Side-chain choices for a nanobody against aspartate 1-decarboxylase

This site on aspartate 1-decarboxylase mixes charged side chains with small residues and exposed backbone. A binder must cover the nonpolar patches while giving polar groups something in return for the water they lose. All structures and binding outcomes described here are computed, not measured.

Target sequence: MQRIMLRAKLHRVTVTEADLHYEGSCGIDEDLLDAAGMREFERIELYNVTNGERFDTYIIKAARGSGAISLNGAAARRAQVGDLLIICTYGPMSEEQSAAHKPQVVLVDDANRVKEIRKFPA

Starting nanobody: ELQLVESGGGLVQAGGSLTVSCAASGRTFDIHAMGWSRQAPGKERELVAVIFRLGVIRYADTVKGRFTISRDNAKNTLYLQMNSLKPEDTAMYYCAAATNGHFQINYWGQGTQVTVSG

Predicted structure:
């Protein structure tokens, strides 16, 4: 039996742009992707802390060091610039893998720069 | 076709100030973000400042509090005001633009040299 487990989380990142007029996806600064072990085109679940919306899309790499968190297309209806998001990846794990699993959590500052990378629980 | 041309580089003493500019021409209506990157000899290119279309600004920690990015949309010109310059700021400074909502930089200028002595 496989369980769908939280793999990684970007905690409380700030939206830098939301644009209905471009193809849907989430642009994420490559520094954040590296810190969270997330990959371009990976499916993500997004939880808007500011307004309560929950949605999913996929990752596009954004310029490294830009602090970019951009929502395009349909996702742009779920957030506005300045909103705080929790961005998660999930994936299947065996019973053995899940028993020992520690999700990776990335904490950021107000400019979306990595402050801390934490294995949960600490 | 979007073209980016930098100007204003030069030699300046440590602790001094300098402003560099970037004039954009051509397909300027598609610009989603503009920024400045720099490359010192033997180093990788580093994005030091970015301004997004909706006005969000980000700086690299190495320049925060000393550099100010601004954009004059009527003139299609990007500026970088550099204060309290250090020898470590010596680099070729490149204007950069992203014409997509994902902020993938896909246009670069040819660069302007900034040299900080002292």
């Amino acid at each position: 039996m496989q369980r769908i487990m939280l793999r990684a989380k970007l905690h409380r990142v700030t939206v830098t742009e939301a644009d209905l007029h471009y193809e849907g996806s989430c642009g994420i600064d490559e520094d954040l992707l590296d810190a969270a072990g997330m990959r371009e085109f990976e499916r993500i679940e997004l939880y808007n802390v500011t307004n309560g919306e929950r949605f999913d899309t996929y990752i596009i790499k954004a310029a490294r060091g830009s602090g970019a968190i951009s929502l395009n297309g349909a996702a742009a209806r779920r957030a506005q610039v300045g909103d705080l998001l929790i961005i998660c990846t999930y994936g299947p794990m065996s019973e053995e893998q899940s028993a020992a699993h520690k999700p990776q959590v990335v904490l950021v500052d107000d400019a979306n720069r990595v402050k801390e990378i934490r294995k949960f629980p600490a | 076709e979007l073209q980016l041309v930098e100007s204003g580089g030069g030699l300046v003493q440590a602790g001094g100030s300098l402003t560099v500019s970037c004039a954009a021409s051509g397909r300027t209506f598609d610009i989603h973000a503009m920024g400045w990157s720099r490359q010192a000899p033997g180093k990788e290119r580093e994005l030091v400042a970015v301004i997004f279309r909706l006005g969000v600004i980000r700086y690299a920690d190495t320049v925060k509090g000393r550099f100010t990015i601004s954009r004059d949309n009527a003139k299609n010109t990007l500026y970088l005001q550099m204060n309290s310059l250090k020898p470590e700021d010596t680099a070729m400074y490149y204007c950069a633009a992203a014409t997509n909502g994902h902020f993938q930089i896909n246009y670069w200028g040819q660069g302007t040299q900034v040299t900080v002595s002292g």

Residues are numbered sequentially along each chain, not by an antibody scheme. Each mutant is built on and compared with the current lead, initially the starting nanobody.

Gln104, in the binder's CDR3, grazes target Glu40, Ile60 and Lys61. What does Gln104Tyr do?

Prediction: The mutant is expected to be a weaker binder. It cannot be placed reliably on the target, so no contacts explain the result.

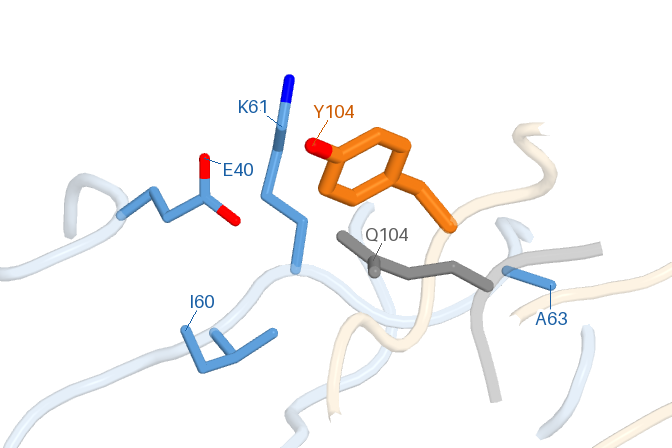
Gln104Tyr near target Glu40, Ile60 and Lys61, with the old side chain gray, the new one orange and target residues blue. The close-ups each come from a single predicted structure, whose polar contacts are dashed; the discussion ignores those that don't recur across predictions.

Binder His32 in CDR1 hydrogen-bonds to target Asp19, while Leu54 in CDR2 rests against target Glu17. What follows from His32Arg with Leu54Ala?

Prediction: The pair is expected to enhance affinity, and this mutant becomes the current lead. Arg32 forms a salt bridge with Asp19, while binder Arg53 loses its own. Ala54 meets target Val81 and hydrogen-bonds to Glu17 through its backbone. Charge pairing or reduced bulk could help, but neither replacement is isolated.

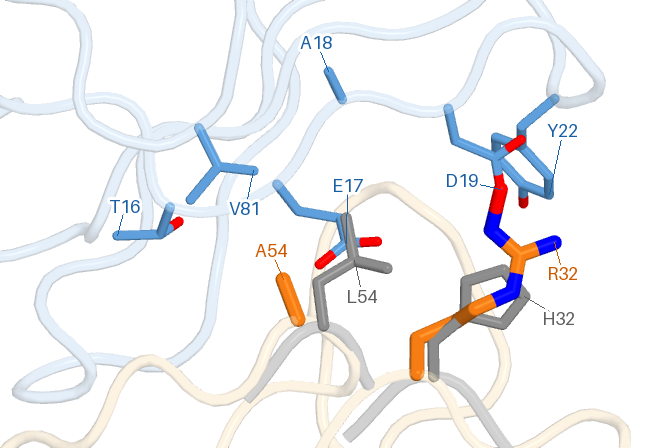
His32Arg and Leu54Ala with target Glu17, Asp19 and Val81.

Binder Ala54 now touches target Glu17 and Val81. How does Ala54Tyr fare?

Prediction: It is expected to reduce affinity. Tyr54 still meets Val81 but loses the backbone hydrogen bond, although binder Arg53 gains a salt bridge with Glu17. The large ring may hold the backbone away.

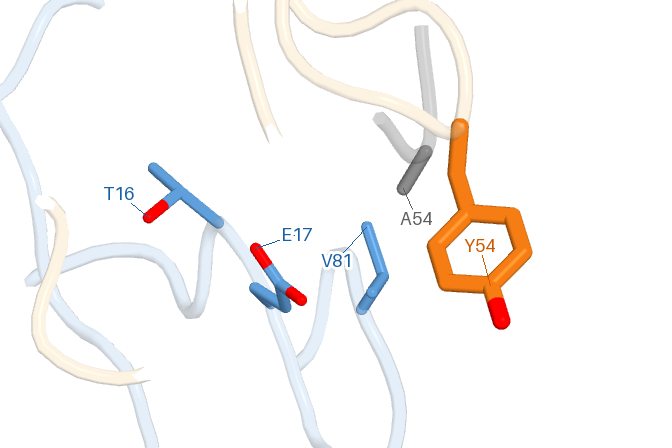
Ala54Tyr beside target Thr16, Glu17 and Val81.

In CDR3, the Gly101 backbone hydrogen-bonds to target Ser70 and Asn72, and Gln104 bonds to the backbone of target Lys61. What happens with Gly101Phe and Gln104Phe?

Prediction: A weaker binder is expected. Phe101 lies against target Tyr22 and Glu23, while Phe104 only skims target Ala63, which binder Ile105 no longer covers. The lost hydrogen bonds may outweigh the new packing and a new bond from binder Arg32 to Asn72.

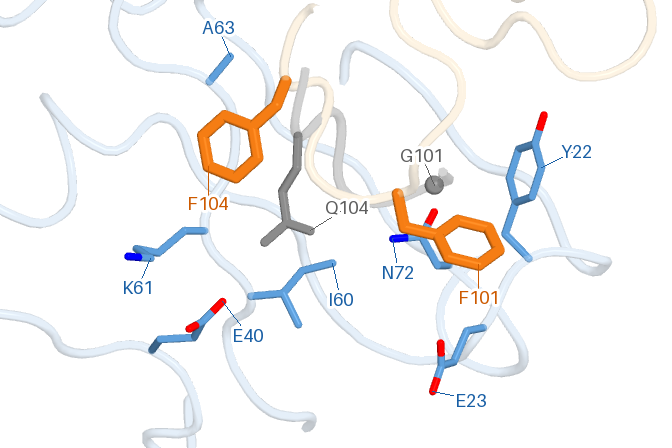
Gly101Phe and Gln104Phe with target Tyr22, Glu23, Lys61 and Ala63.

Binder Arg32 pairs with target Asp19, and Asn100 in CDR3 has no lasting target contact. What about Arg32Lys with Asn100Arg?

Prediction: Affinity is expected to stay about the same, so the current lead stands. Lys32 keeps the salt bridge, Arg100 brushes target Tyr22, and binder Gly101 loses its bond to target Asn72. The replacements could be individually neutral or could cancel.

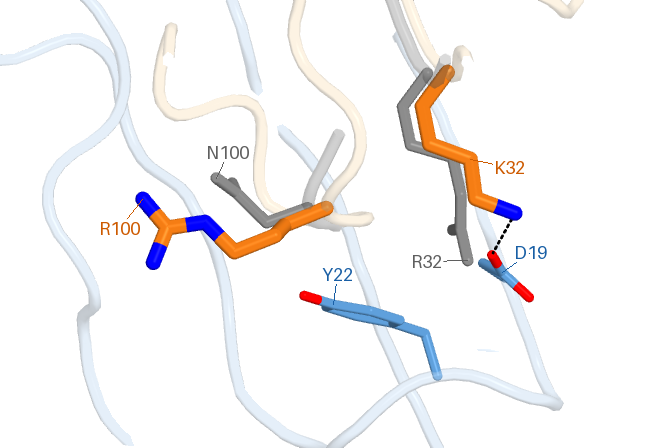
Arg32Lys and Asn100Arg near target Asp19 and Tyr22.

Tyr59 in CDR2 hydrogen-bonds through its backbone to target Arg113. What is the effect of Tyr59Gln?

Prediction: The mutant is expected to be a comparable binder and is not adopted. Gln59 makes the same bond, presumably because the backbone needs no particular side chain for it. Binder Arg32 also picks up a salt bridge with target Glu17.

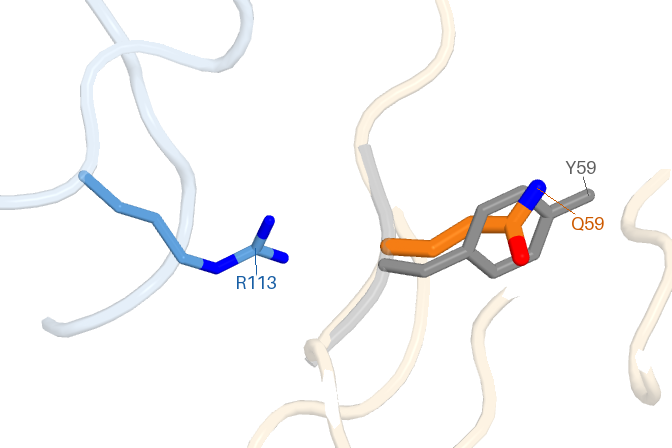
Tyr59Gln beside target Arg113.

Binder Asn100 still lacks a steady partner. What does Asn100Arg do alone?

Prediction: This mutant is expected to be a stronger binder and becomes the current lead. Arg100 lightly touches target Asp19, His21 and Tyr22, and binder Arg32 gains a salt bridge with target Glu17. Added positive charge plausibly suits this acidic patch, and Lys32 may have masked that benefit earlier.

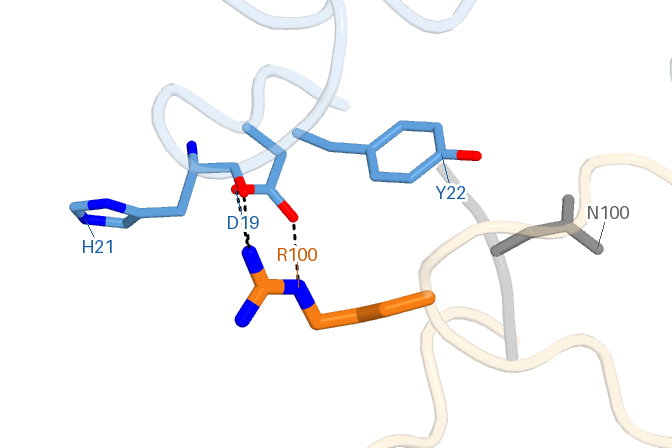
Asn100Arg with target Asp19, His21 and Tyr22.

Binder Arg100 skims target Asp19, His21 and Tyr22. Phe103 in CDR3 nestles against target Gly27, Ile60, Ala62, Ser70 and Asn72, and bonds backbone to backbone with target Ala63. How do Arg100Tyr and Phe103Leu fare together?

Prediction: They are expected to reduce affinity. Tyr100 lies against Asp19 and Tyr22, and binder Arg32 gains a bond to Asn72. Leu103 keeps the backbone bond and touches Tyr22, Ile60 and Ala62, but leaves Gly27, Ser70 and Asn72. Lost charge, lost ring packing or both may be responsible.

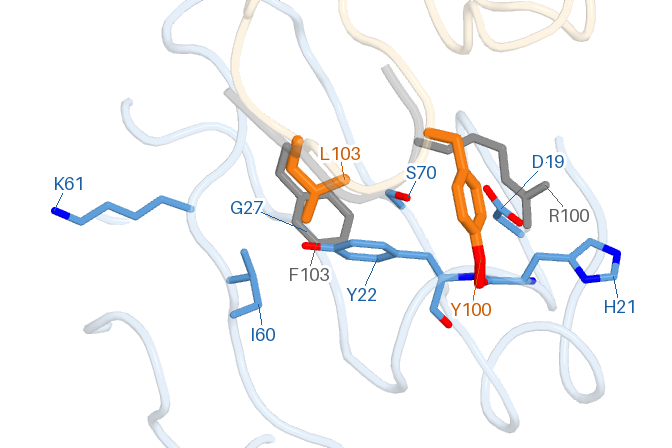
Arg100Tyr and Phe103Leu with target Asp19, Tyr22, Gly27, Ile60 and Ser70.

In CDR2, Phe52 covers target Thr16, Ser66 and Ala68, while Arg58 lies along target Ser66 and Ala111 and hydrogen-bonds to the latter's backbone. What results from Phe52His with Arg58Asn?

Prediction: A much weaker binder is expected. His52 retains Thr16 and Ala68 and bonds to the Ser66 backbone. Asn58 retains Ser66 and the Ala111 bond but loses its packing against Ala111. Since hydrogen bonding survives, and binder Asp61 no longer sits near the like-charged target Asp109, poorer nonpolar packing is a likely cause.

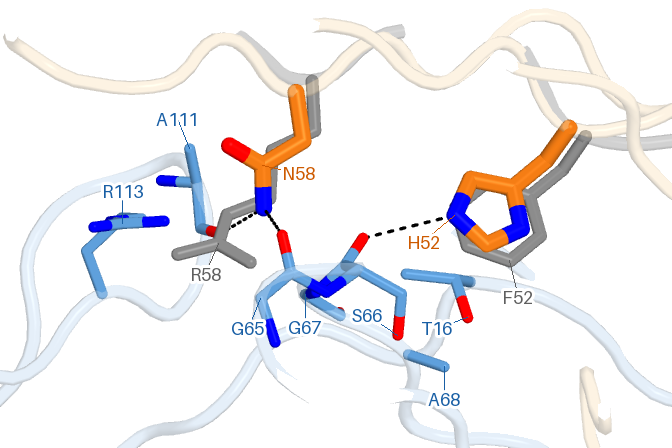
Phe52His and Arg58Asn with target Thr16, Ser66, Ala68 and Ala111.

Binder Arg32 forms a salt bridge with target Glu17, and binder Gly101 now just grazes target Tyr22. What do Arg32His and Gly101Leu do?

Prediction: The combination is expected to reduce affinity. Both new side chains settle against Tyr22, Leu101 also meets target Asn72, and the salt bridge disappears. The two may fit poorly around Tyr22, though this mutant cannot separate their effects.

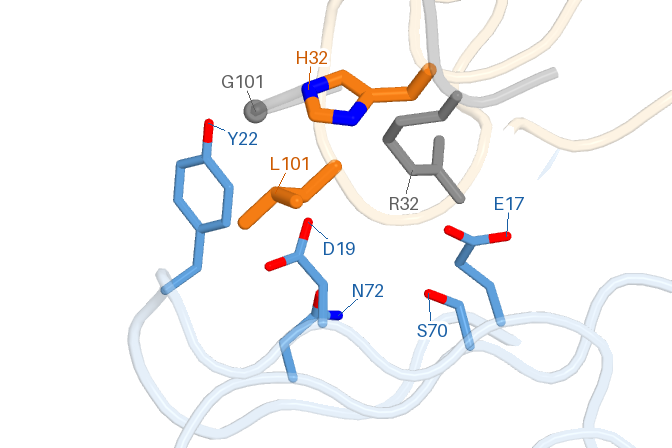
Arg32His and Gly101Leu near target Glu17, Tyr22 and Asn72.

The ring of binder Phe52 spans target Thr16, Ser66 and Ala68. How does Phe52Leu compare?

Prediction: It is expected to reduce affinity sharply. No dependable bound structure emerges, so the new contacts are unknown. Leucine is also nonpolar, which suggests that the size and flat shape of phenylalanine matter.

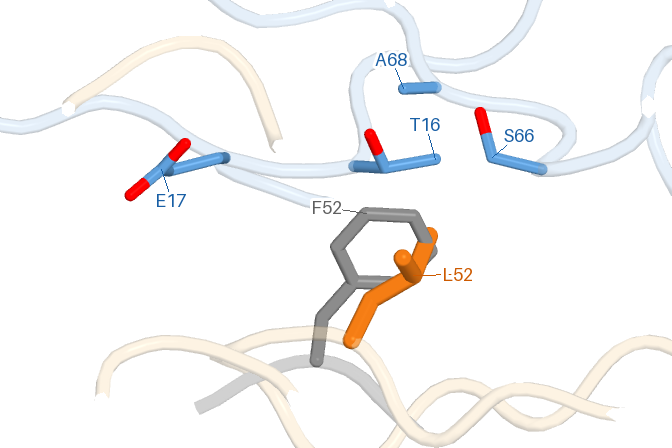
Phe52Leu with target Thr16, Ser66 and Ala68.

Ala98 in CDR3 makes no persistent contact with the target. What does Ala98Ile bring?

Prediction: A stronger binder is expected, and it becomes the current lead. Ile98 only brushes target Ala63, too little to explain the gain. Its branched side chain might steady the loop.

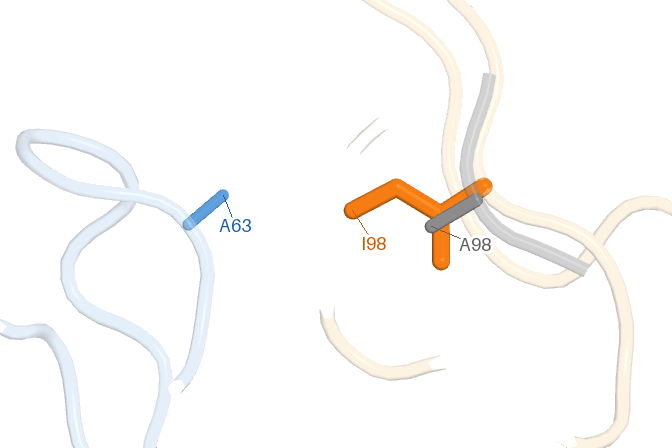
Ala98Ile near target Ala63.

Binder Phe103 contacts target Gly27, Ile60, Ala62, Ser70 and Asn72, with a backbone bond to target Ala63. What follows from Phe103Val?

Prediction: The mutant is expected to be a weaker binder. Val103 preserves the backbone bond but packs against only Ile60 and Ala62. Like leucine, valine seems unable to cover the surface that the ring does.

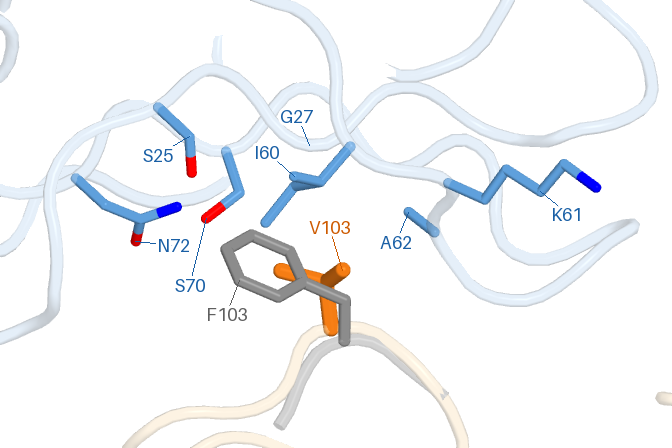
Phe103Val among target Gly27, Ile60, Ala62, Ser70 and Asn72.

Binder Arg58 rests on target Ser66 and Ala111 and bonds to the Ala111 backbone. What happens with Arg58Leu?

Prediction: This replacement is expected to reduce affinity. Leu58 touches target Gly67 and Ala111, and binder Leu47 gains contact with target Gly65, but the hydrogen bond is gone. Arginine probably suits this position by combining a long chain for packing with a polar tip.

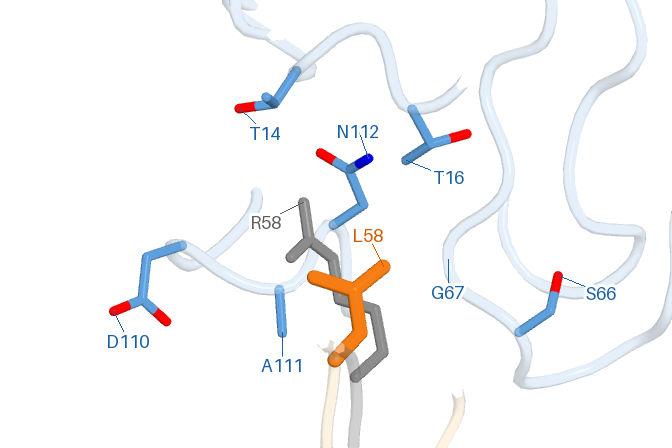
Arg58Leu beside target Ser66, Gly67 and Ala111.

Binder Gly101 makes only glancing contact with target Tyr22. How does Gly101Leu fare alone?

Prediction: Little change in affinity is expected, and glycine stays. Leu101 finds no steady partner. This hints that the earlier loss involved His32 or the combination, although the current lead has since acquired Ile98.

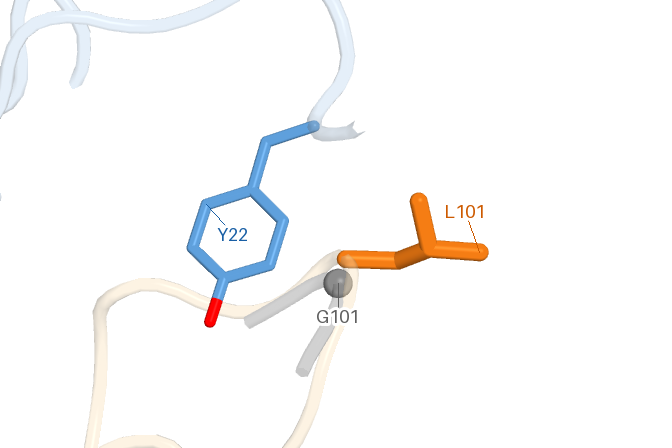
Gly101Leu near target Tyr22.

Binder Arg32 has a salt bridge to target Glu17 and a hydrogen bond to target Ser70. What does Arg32Gly do?

Prediction: The mutant is expected to bind about as well, and the current lead is retained. Gly32 scarcely reaches Glu17, while binder Gln104 shifts its hydrogen bond from the backbone of target Lys61 to that of target Ala63. Arginine's polar contacts may only just repay the cost of shedding water.

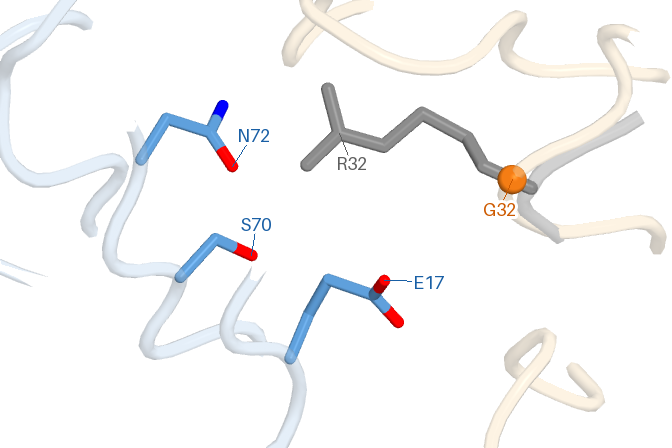
Arg32Gly with target Glu17, Ser70 and Asn72.

Binder Gly101 still sits at the edge of target Tyr22. What is the effect of Gly101Gln?

Prediction: Affinity is expected to be essentially unchanged, so the replacement is not kept. Gln101 also merely grazes Tyr22, apparently finding no partner for its amide.

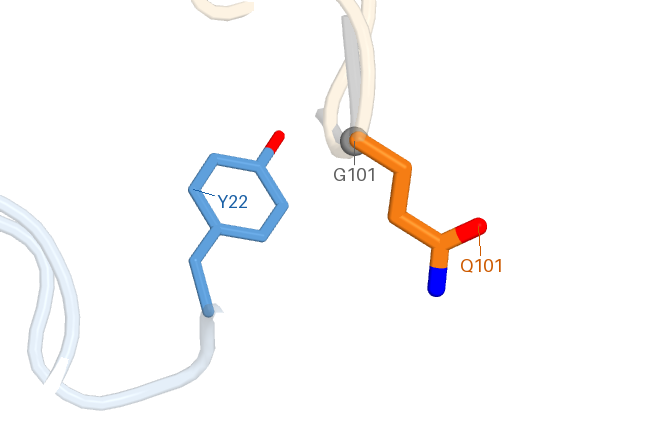
Gly101Gln beside target Tyr22.

The best design of the series carries His32Arg, Leu54Ala, Ala98Ile and Asn100Arg, and is expected to be a much stronger binder than the starting nanobody.

Final sequence: ELQLVESGGGLVQAGGSLTVSCAASGRTFDIRAMGWSRQAPGKERELVAVIFRAGVIRYADTVKGRFTISRDNAKNTLYLQMNSLKPEDTAMYYCAAITRGHFQINYWGQGTQVTVSG

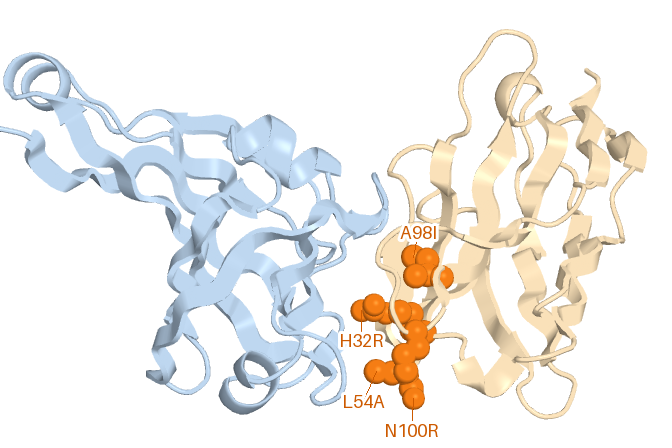
The final complex, with the target pale blue, the binder pale orange and side chains that differ from the start as orange spheres.

The predictions favor a binder anchored by two phenylalanines: Phe52 over target Thr16, Glu17, Ser66 and Ala68, and Phe103 across the strand surface around target Ile60 and Ser70. They also favor side chains that hydrogen-bond to the target backbone, with binder Arg58 reaching Ala111 and binder Gln104 reaching Lys61. Position 100 benefits from arginine, which pairs with target Asp19 in the final model, position 98 from isoleucine, and position 54 from a small side chain beside target Val81.

Binder positions 32, 59 and 101 appear more tolerant, accepting glycine, glutamine, and leucine or glutamine respectively. The predictions argue against smaller aliphatic residues at 52 or 103, leucine at 58, and aromatic bulk at 54 or 104.